The target is a putative acetyltransferase from Rhodobacterales.

Target sequence: MIVRPATPDDAPACAGIVSAWIEATDWMPGGPSRDDLEAMMRKGFPIREAWVAETEDGEIAGYLSMRPHEDHIIGLYTSEPGSGAGKALLDHAKGKRDYLQLNSHLPNRAAHRFYEREGFVMVEQDLEGTDGVPEVRMEWRR

Starting antibody Fv, with VH and VL each numbered sequentially: VH: QVQLQESGPGLVKPSQTLSLTCSFSGFSLSSKRHFAGWIRQPSGKGLEWLAYISGADFTAYNPSLKSRLTISKDTSKNQVSLKITSVTAADTAVYFCARVQGGQFAYWGQGTLVTVSS VL: DIQMTQSTSSLSASVGDRVTITCRASQRLEDNLAWYQQKPGKAVKLLIYYADFLASGVPSRFSGSGSGTDYTLTISSLQQEDFATYFCQQYYSLPPTFGQGTKLEIK

This is the structural model for those sequences.
């Protein structure tokens, strides 16, 4: 698994990963279309810190995006749970800094378990999500 | 085809509870993905968001009004309701329901006027 | 709460004109901004979302632009049916908030 900077050309694969996750997740609001997600990512990748996890075959297995000035992960998605792509991306983000924060959807218990295994602790609950889904805030410190 | 229709009392006395209902067609509230919201507009004034509810029963309220608001749904009737307690003349407005999508209001009803008057 | 300001409350224009309507936010929105059209007695209509994505069924003469705190709605060639009030709305954070509106009137 190789972690490298995301480019606008990675947007189709990354939009596919997010779109598949939204479709499989019954509590997520009806969200942007796959085409909208791709367009949003083409705009966002040059502006935000974004990384992709790439297999030896050149397939995109996941991506991470963040606001680097706030040490804030805004997205972490993988195509296959348990593939190691999520850990690889998160380890890359940790290697550059001593602090990370993120908001996770309250019903996303698999994500909470993953982040807790990775050393994050939940510091705030019952936060309002802009998509109408409640959130929790989690922090990691070296 | 998504359509929304508000229903309300028209006239409410001060200190009473205002109850509103929104009926939906063209999409189902039984889906956990579908969110509905309420927005109001006092005469000649701007729009003010009141509340969201999701098919998974997640709710959010405008903090300035939270203590007086309750949003609920009835999936068997494909309806969403809003209650506002202890109303005053400041609650006189046109009330809209809307389908929420990604934080924006994709489809709106025509609105129903509610007047709070003695 | 994020304040949304539409500095122009009314604007007069003629059919065929190019019209711009501006909206400023009290903080950066990361393109989480929508534009709406309101006519009396009719349901409010979503025109633009994510700052520049055209909503389904909206004529291509409508477009959005801007970033950060400053956003613009443009009507490239005004039609008779476009005389209405236009609102911006942020959905970057709760509560979602709206601009005060810009009424577009026949000159």

All structures and binding effects described here are computed predictions rather than measurements.

## VL D52Q

The VL D52Q mutant is compared with the starting design, and its predicted binding is worse. Asp52, in CDR-L2, forms a salt bridge with Lys43 on a target helix. Glutamine is polar but uncharged, and it only grazes target Ala39 and Lys43. Elsewhere, VH Arg33 stops packing against target Glu23. The lost charge pair is the likeliest cause, and the starting sequence remains the working design.

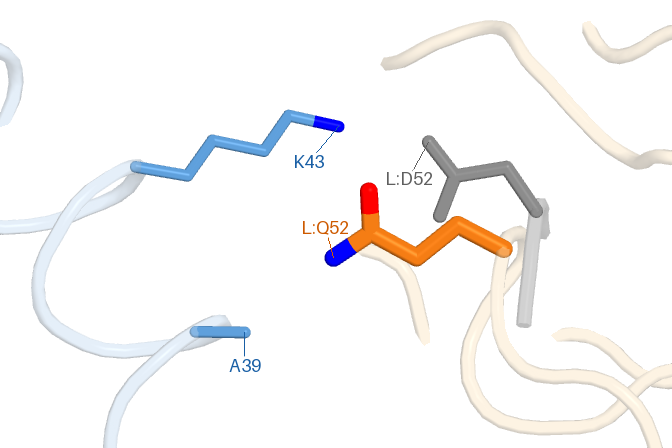
VL D52Q beside target Ala39 and Lys43, with the old side chain in gray, the new one in orange and target residues in blue. The close-ups each come from a single predicted structure, whose polar contacts are dashed; some don't hold up in repeat predictions, and the text doesn't count them.

## VL E30R

When VL E30R is applied, binding is expected to weaken sharply. Glu30, in CDR-L1, forms salt bridges with target Arg48 and Arg67 and also lies against the latter. The mutant cannot be placed reliably on the target, so its contacts are unknown. An arginine facing these arginines would presumably turn attraction into repulsion. Glu30 stays.

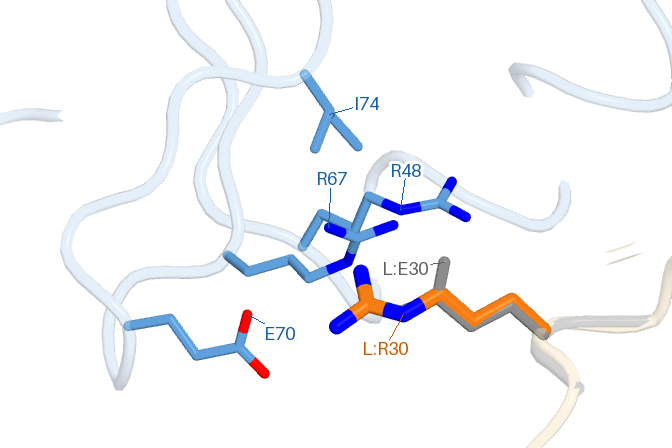
VL E30R, overlaid on the earlier design's pose, with target Arg48, Arg67, Glu70 and Ile74.

## VH S54T

Introducing VH S54T is predicted to raise binding to the target. Ser54, in CDR-H2, makes no consistent contact, whereas threonine rests against target Gly132. Threonine keeps the hydroxyl and adds a methyl group. Because glycine has no side chain, a small group can approach its backbone closely, and the added bulk probably fills a gap there. The change enters the working design.

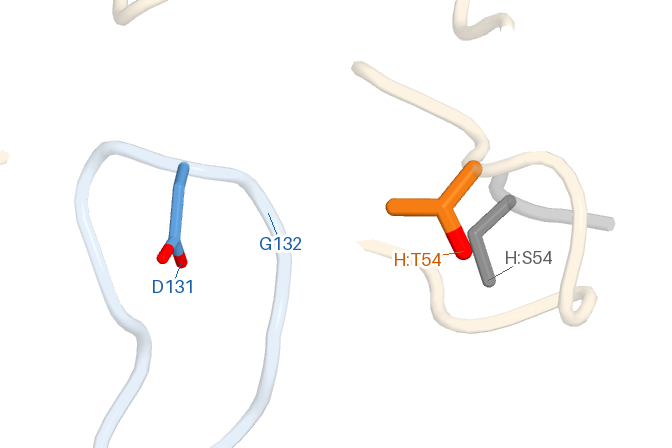
VH S54T with target Asp131 and Gly132.

## VL D52R

Set against the working design, the VL D52R mutant is predicted to bind far worse. The aspartate that pairs with target Lys43 gives way to a long, positive side chain, and no dependable binding mode emerges. Reversing the charge costs more than removing it with glutamine, which suggests that repulsion from the lysine adds to the loss of the salt bridge. Asp52 is retained.

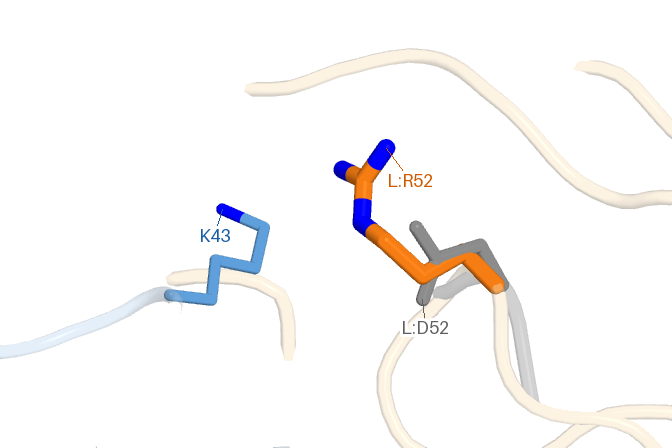
VL D52R with target Lys43.

## VL F53I

When VL F53I is applied, the modelled interaction weakens greatly. Phe53, in CDR-L2, lies across the helical target residues Asp36, Ala39 and Met40. With isoleucine, the arrangement of the complex becomes uncertain. Both side chains are hydrophobic, so shape is the likely issue: a short, branched group cannot cover a helix face as a flat ring does. The working design keeps Phe53.

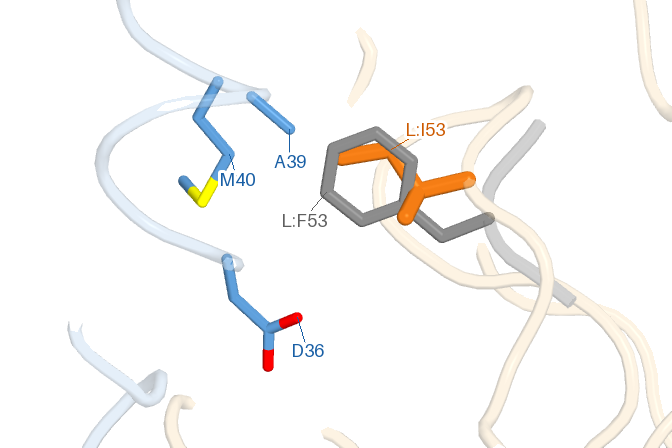
VL F53I with target Asp36, Ala39 and Met40.

## VL Y92F

Introducing VL Y92F raises predicted binding. Tyr92, in CDR-L3, packs against target Arg67 and hydrogen-bonds to it. Phenylalanine keeps the packing and gives up the bond, so the contacts alone do not explain the gain. One possibility is that the bond does not repay the cost of taking the hydroxyl out of water. Phe92 is carried forward alongside VH Thr54.

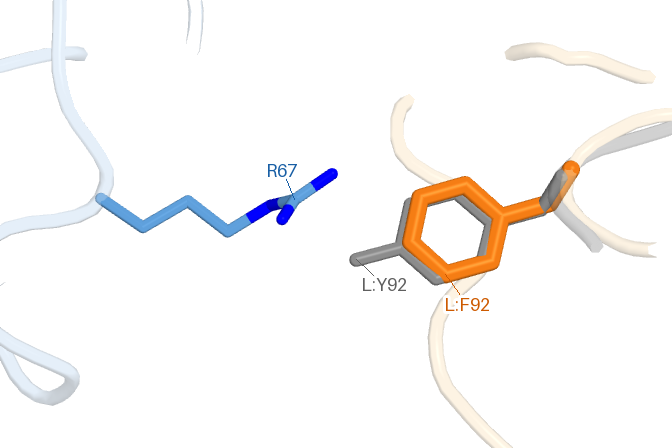
VL Y92F with target Arg67.

## VL S93R

The VL S93R mutant is weighed against the working design, and its computed binding is about the same. Ser93, in CDR-L3, only brushes target Thr130, and arginine does no more. The neighboring VL Phe92 loses its packing against target Arg67 without evident cost. Tolerance of such a different side chain suggests that position 93 contributes little to the interface. Serine stays.

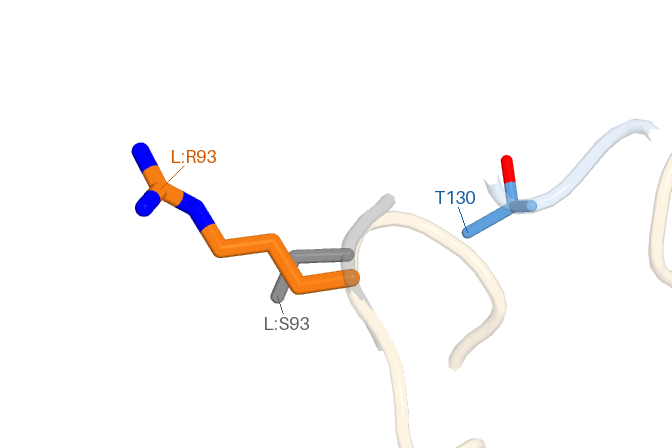
VL S93R with target Thr130.

## VH F58W

With VH F58W applied, binding is expected to weaken. Phe58, in CDR-H2, sits on a nonpolar patch formed by target Pro107, Val133 and Pro134. Tryptophan still meets the prolines but loses the valine. Its larger ring system probably cannot settle into the same position, so extra hydrophobic surface brings a poorer fit. The change is set aside.

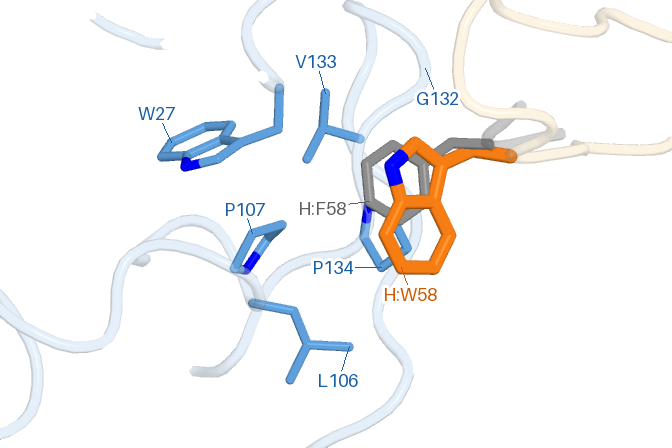
VH F58W with target residues including Pro107, Val133 and Pro134.

## VL E30K

Introducing VL E30K is predicted to lower binding severely. The change removes the carboxylate that pairs with target Arg48 and Arg67, and the Fv no longer takes up a well-defined position. Lysine and arginine end in differently shaped groups yet fare alike here, which points to the charge reversal they share. Glu30 is kept.

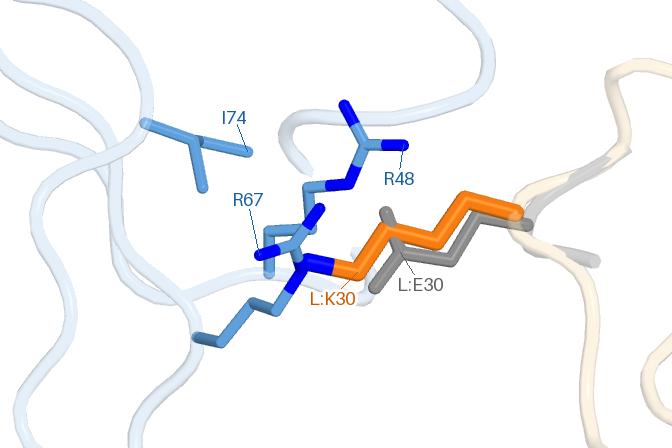
VL E30K, overlaid on the earlier design's pose, with target Arg48, Arg67 and Ile74.

## VL D52E

Compared with the working design, the VL D52E mutant has worse predicted binding. Glutamate preserves the salt bridge to target Lys43, while VL Phe92 loses its packing against target Arg67. That same loss carries no clear penalty in VL S93R, so it is a doubtful explanation. The extra methylene may instead make the ion pair more strained or more costly to hold in place. Asp52 stays, apparently suited by its length as well as its charge.

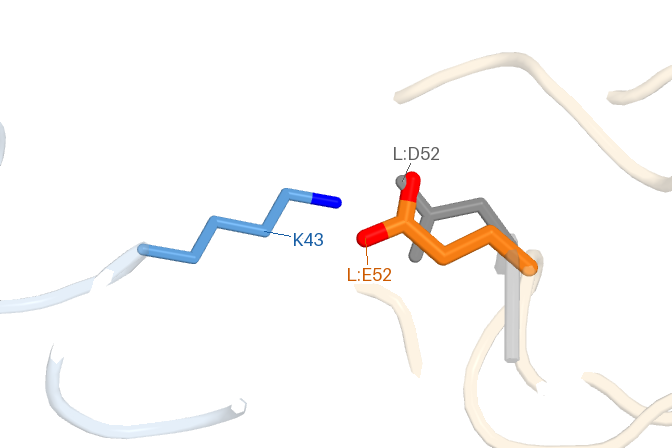
VL D52E with target Lys43.

## VL D31Q

When VL D31Q is applied, the predicted hold on the target loosens. Asp31, in CDR-L1, also forms a salt bridge with target Lys43. Glutamine remains in touch with the lysine through packing and a hydrogen bond, but a neutral amide probably offers it less than a carboxylate does. The result parallels VL D52Q, and the working design retains Asp31.

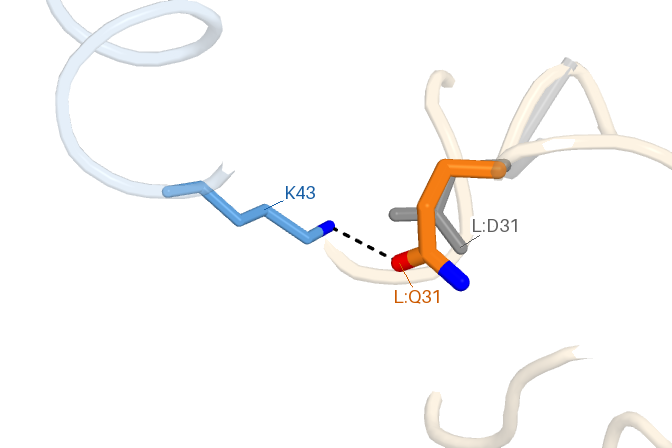
VL D31Q with target Lys43.

## VL F92D

Introducing VL F92D lowers computed binding. Aspartate replaces the ring's packing against target Arg67 with a salt bridge, and VH Arg33 loses its packing against target Glu23. A new ion pair looks attractive, but the target arginine already has a partner in VL Glu30, and another acid may gain too little to offset shedding its water. Of the residues compared at position 92, the least polar fares best, and Phe92 stays.

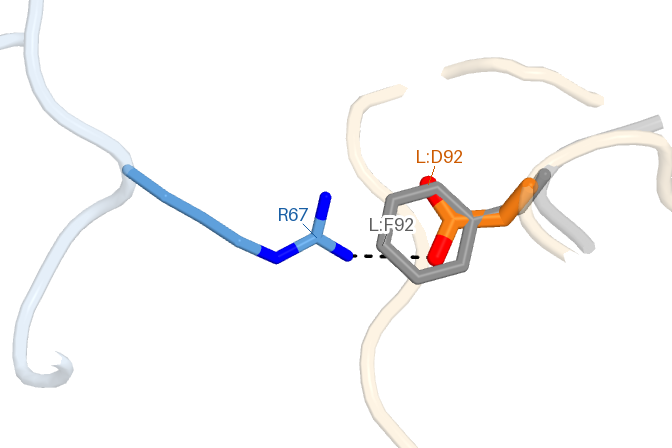
VL F92D with target Arg67.

## VL Y50Q

The VL Y50Q mutant is assessed against the working design, and its predicted binding is much worse. Tyr50, in CDR-L2, packs against target Met40 and Lys43 and makes a backbone hydrogen bond with the lysine. The mutant gives no trustworthy model of the complex. A flexible amide presumably cannot replace the broad surface that the ring offers to methionine and to the nonpolar stem of lysine. Tyr50 is retained.

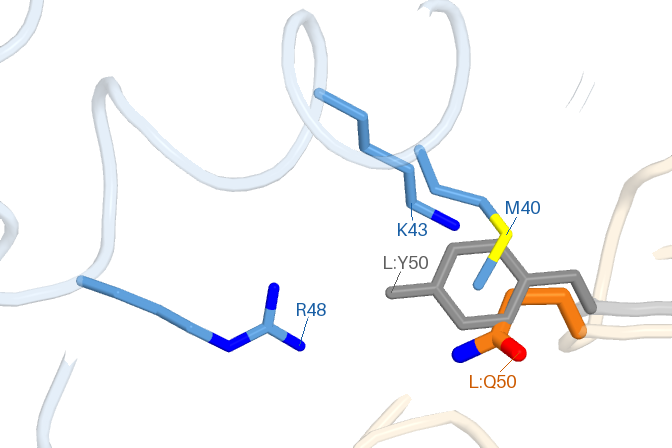
VL Y50Q with target Met40, Lys43 and Arg48.

## VH H34F

When VH H34F is applied, binding is expected to strengthen. Direct contact hardly accounts for this: His34, in CDR-H1, only skims target Gly30, and phenylalanine only skims target Pro29.

The larger differences lie elsewhere. VH Lys32 regains the salt bridge to target Asp26 seen in the starting design, VH Phe35 again packs against target Gly132, and VH Gln101 gains a hydrogen bond to the backbone of target Gly31. Meanwhile, packing is lost between VH Arg33 and target Glu23, and between VL Phe92 and target Arg67. Phenylalanine may act indirectly, by adjusting how the VH loops sit. The change joins the working design.

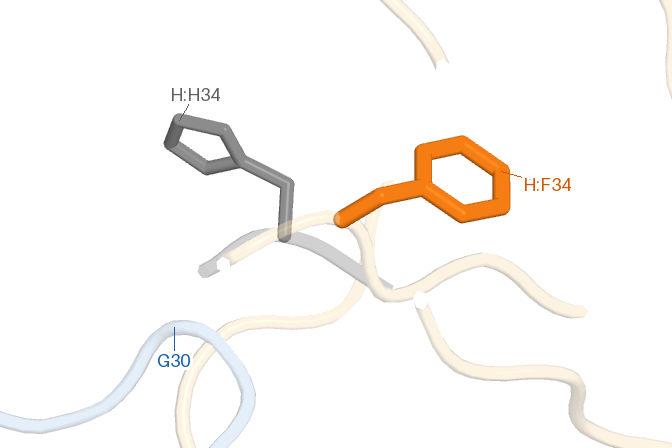
VH H34F with target Gly30.

## VL Y50D

Introducing VL Y50D is predicted to lower binding steeply. In the working design, Tyr50 rests on target Met40; with aspartate, the placement of the Fv is unresolved. A small, charged group is a poor partner for methionine, even with basic target residues nearby. Since glutamine also fares badly, loss of the aromatic surface is the likely common cause. Tyr50 stays.

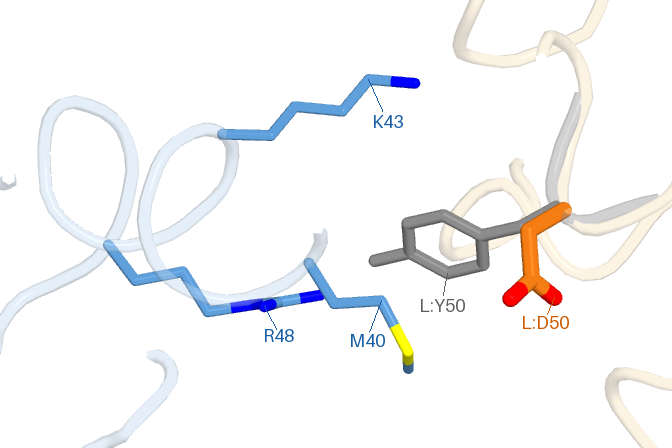
VL Y50D, overlaid on the earlier design's pose, with target Met40, Lys43 and Arg48.

## The resulting design and the target's preferences

The best design of the series combines VH S54T/H34F with VL Y92F, and its predicted binding is far better than that of the starting Fv.

Final sequence: VH: QVQLQESGPGLVKPSQTLSLTCSFSGFSLSSKRFFAGWIRQPSGKGLEWLAYITGADFTAYNPSLKSRLTISKDTSKNQVSLKITSVTAADTAVYFCARVQGGQFAYWGQGTLVTVSS VL: DIQMTQSTSSLSASVGDRVTITCRASQRLEDNLAWYQQKPGKAVKLLIYYADFLASGVPSRFSGSGSGTDYTLTISSLQQEDFATYFCQQYFSLPPTFGQGTKLEIK

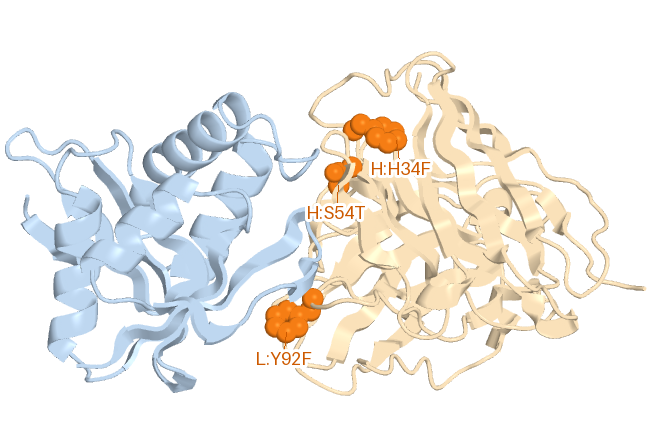
The whole final complex, with the target in pale blue, the Fv in pale orange and the side chains that differ from the start as orange spheres.

The final interface is modelled with confidence. In VL, the predictions favor acids facing the target's basic residues: Glu30 for target Arg48 and Arg67, and Asp31 and Asp52 for target Lys43. They also favor aromatic rings at VL 50 and 53, covering the helical surface around target Met40. Phenylalanine is preferred to tyrosine or aspartate at VL 92, although its contact with target Arg67 does not persist in the final model.

In VH, the predictions favor a close fit, with threonine at 54 against target Pro29 and Gly132, and phenylalanine at 58 against target Pro107, Val133 and Pro134. Phenylalanine at VH 34 appears to help indirectly. VH Lys32, Arg33, Gln101 and Gly102 engage the target from Ile22 to Gly31, largely through its backbone, though no mutant tests their importance.

The changes most clearly disfavored are a positive charge at VL 30 or 52 and loss of the ring at VL 50 or 53. Smaller predicted penalties follow from neutralizing VL 31 or 52, lengthening the acid at VL 52 or enlarging the ring at VH 58. Overall, the predictions favor side chains that match this site in size and shape as well as in charge.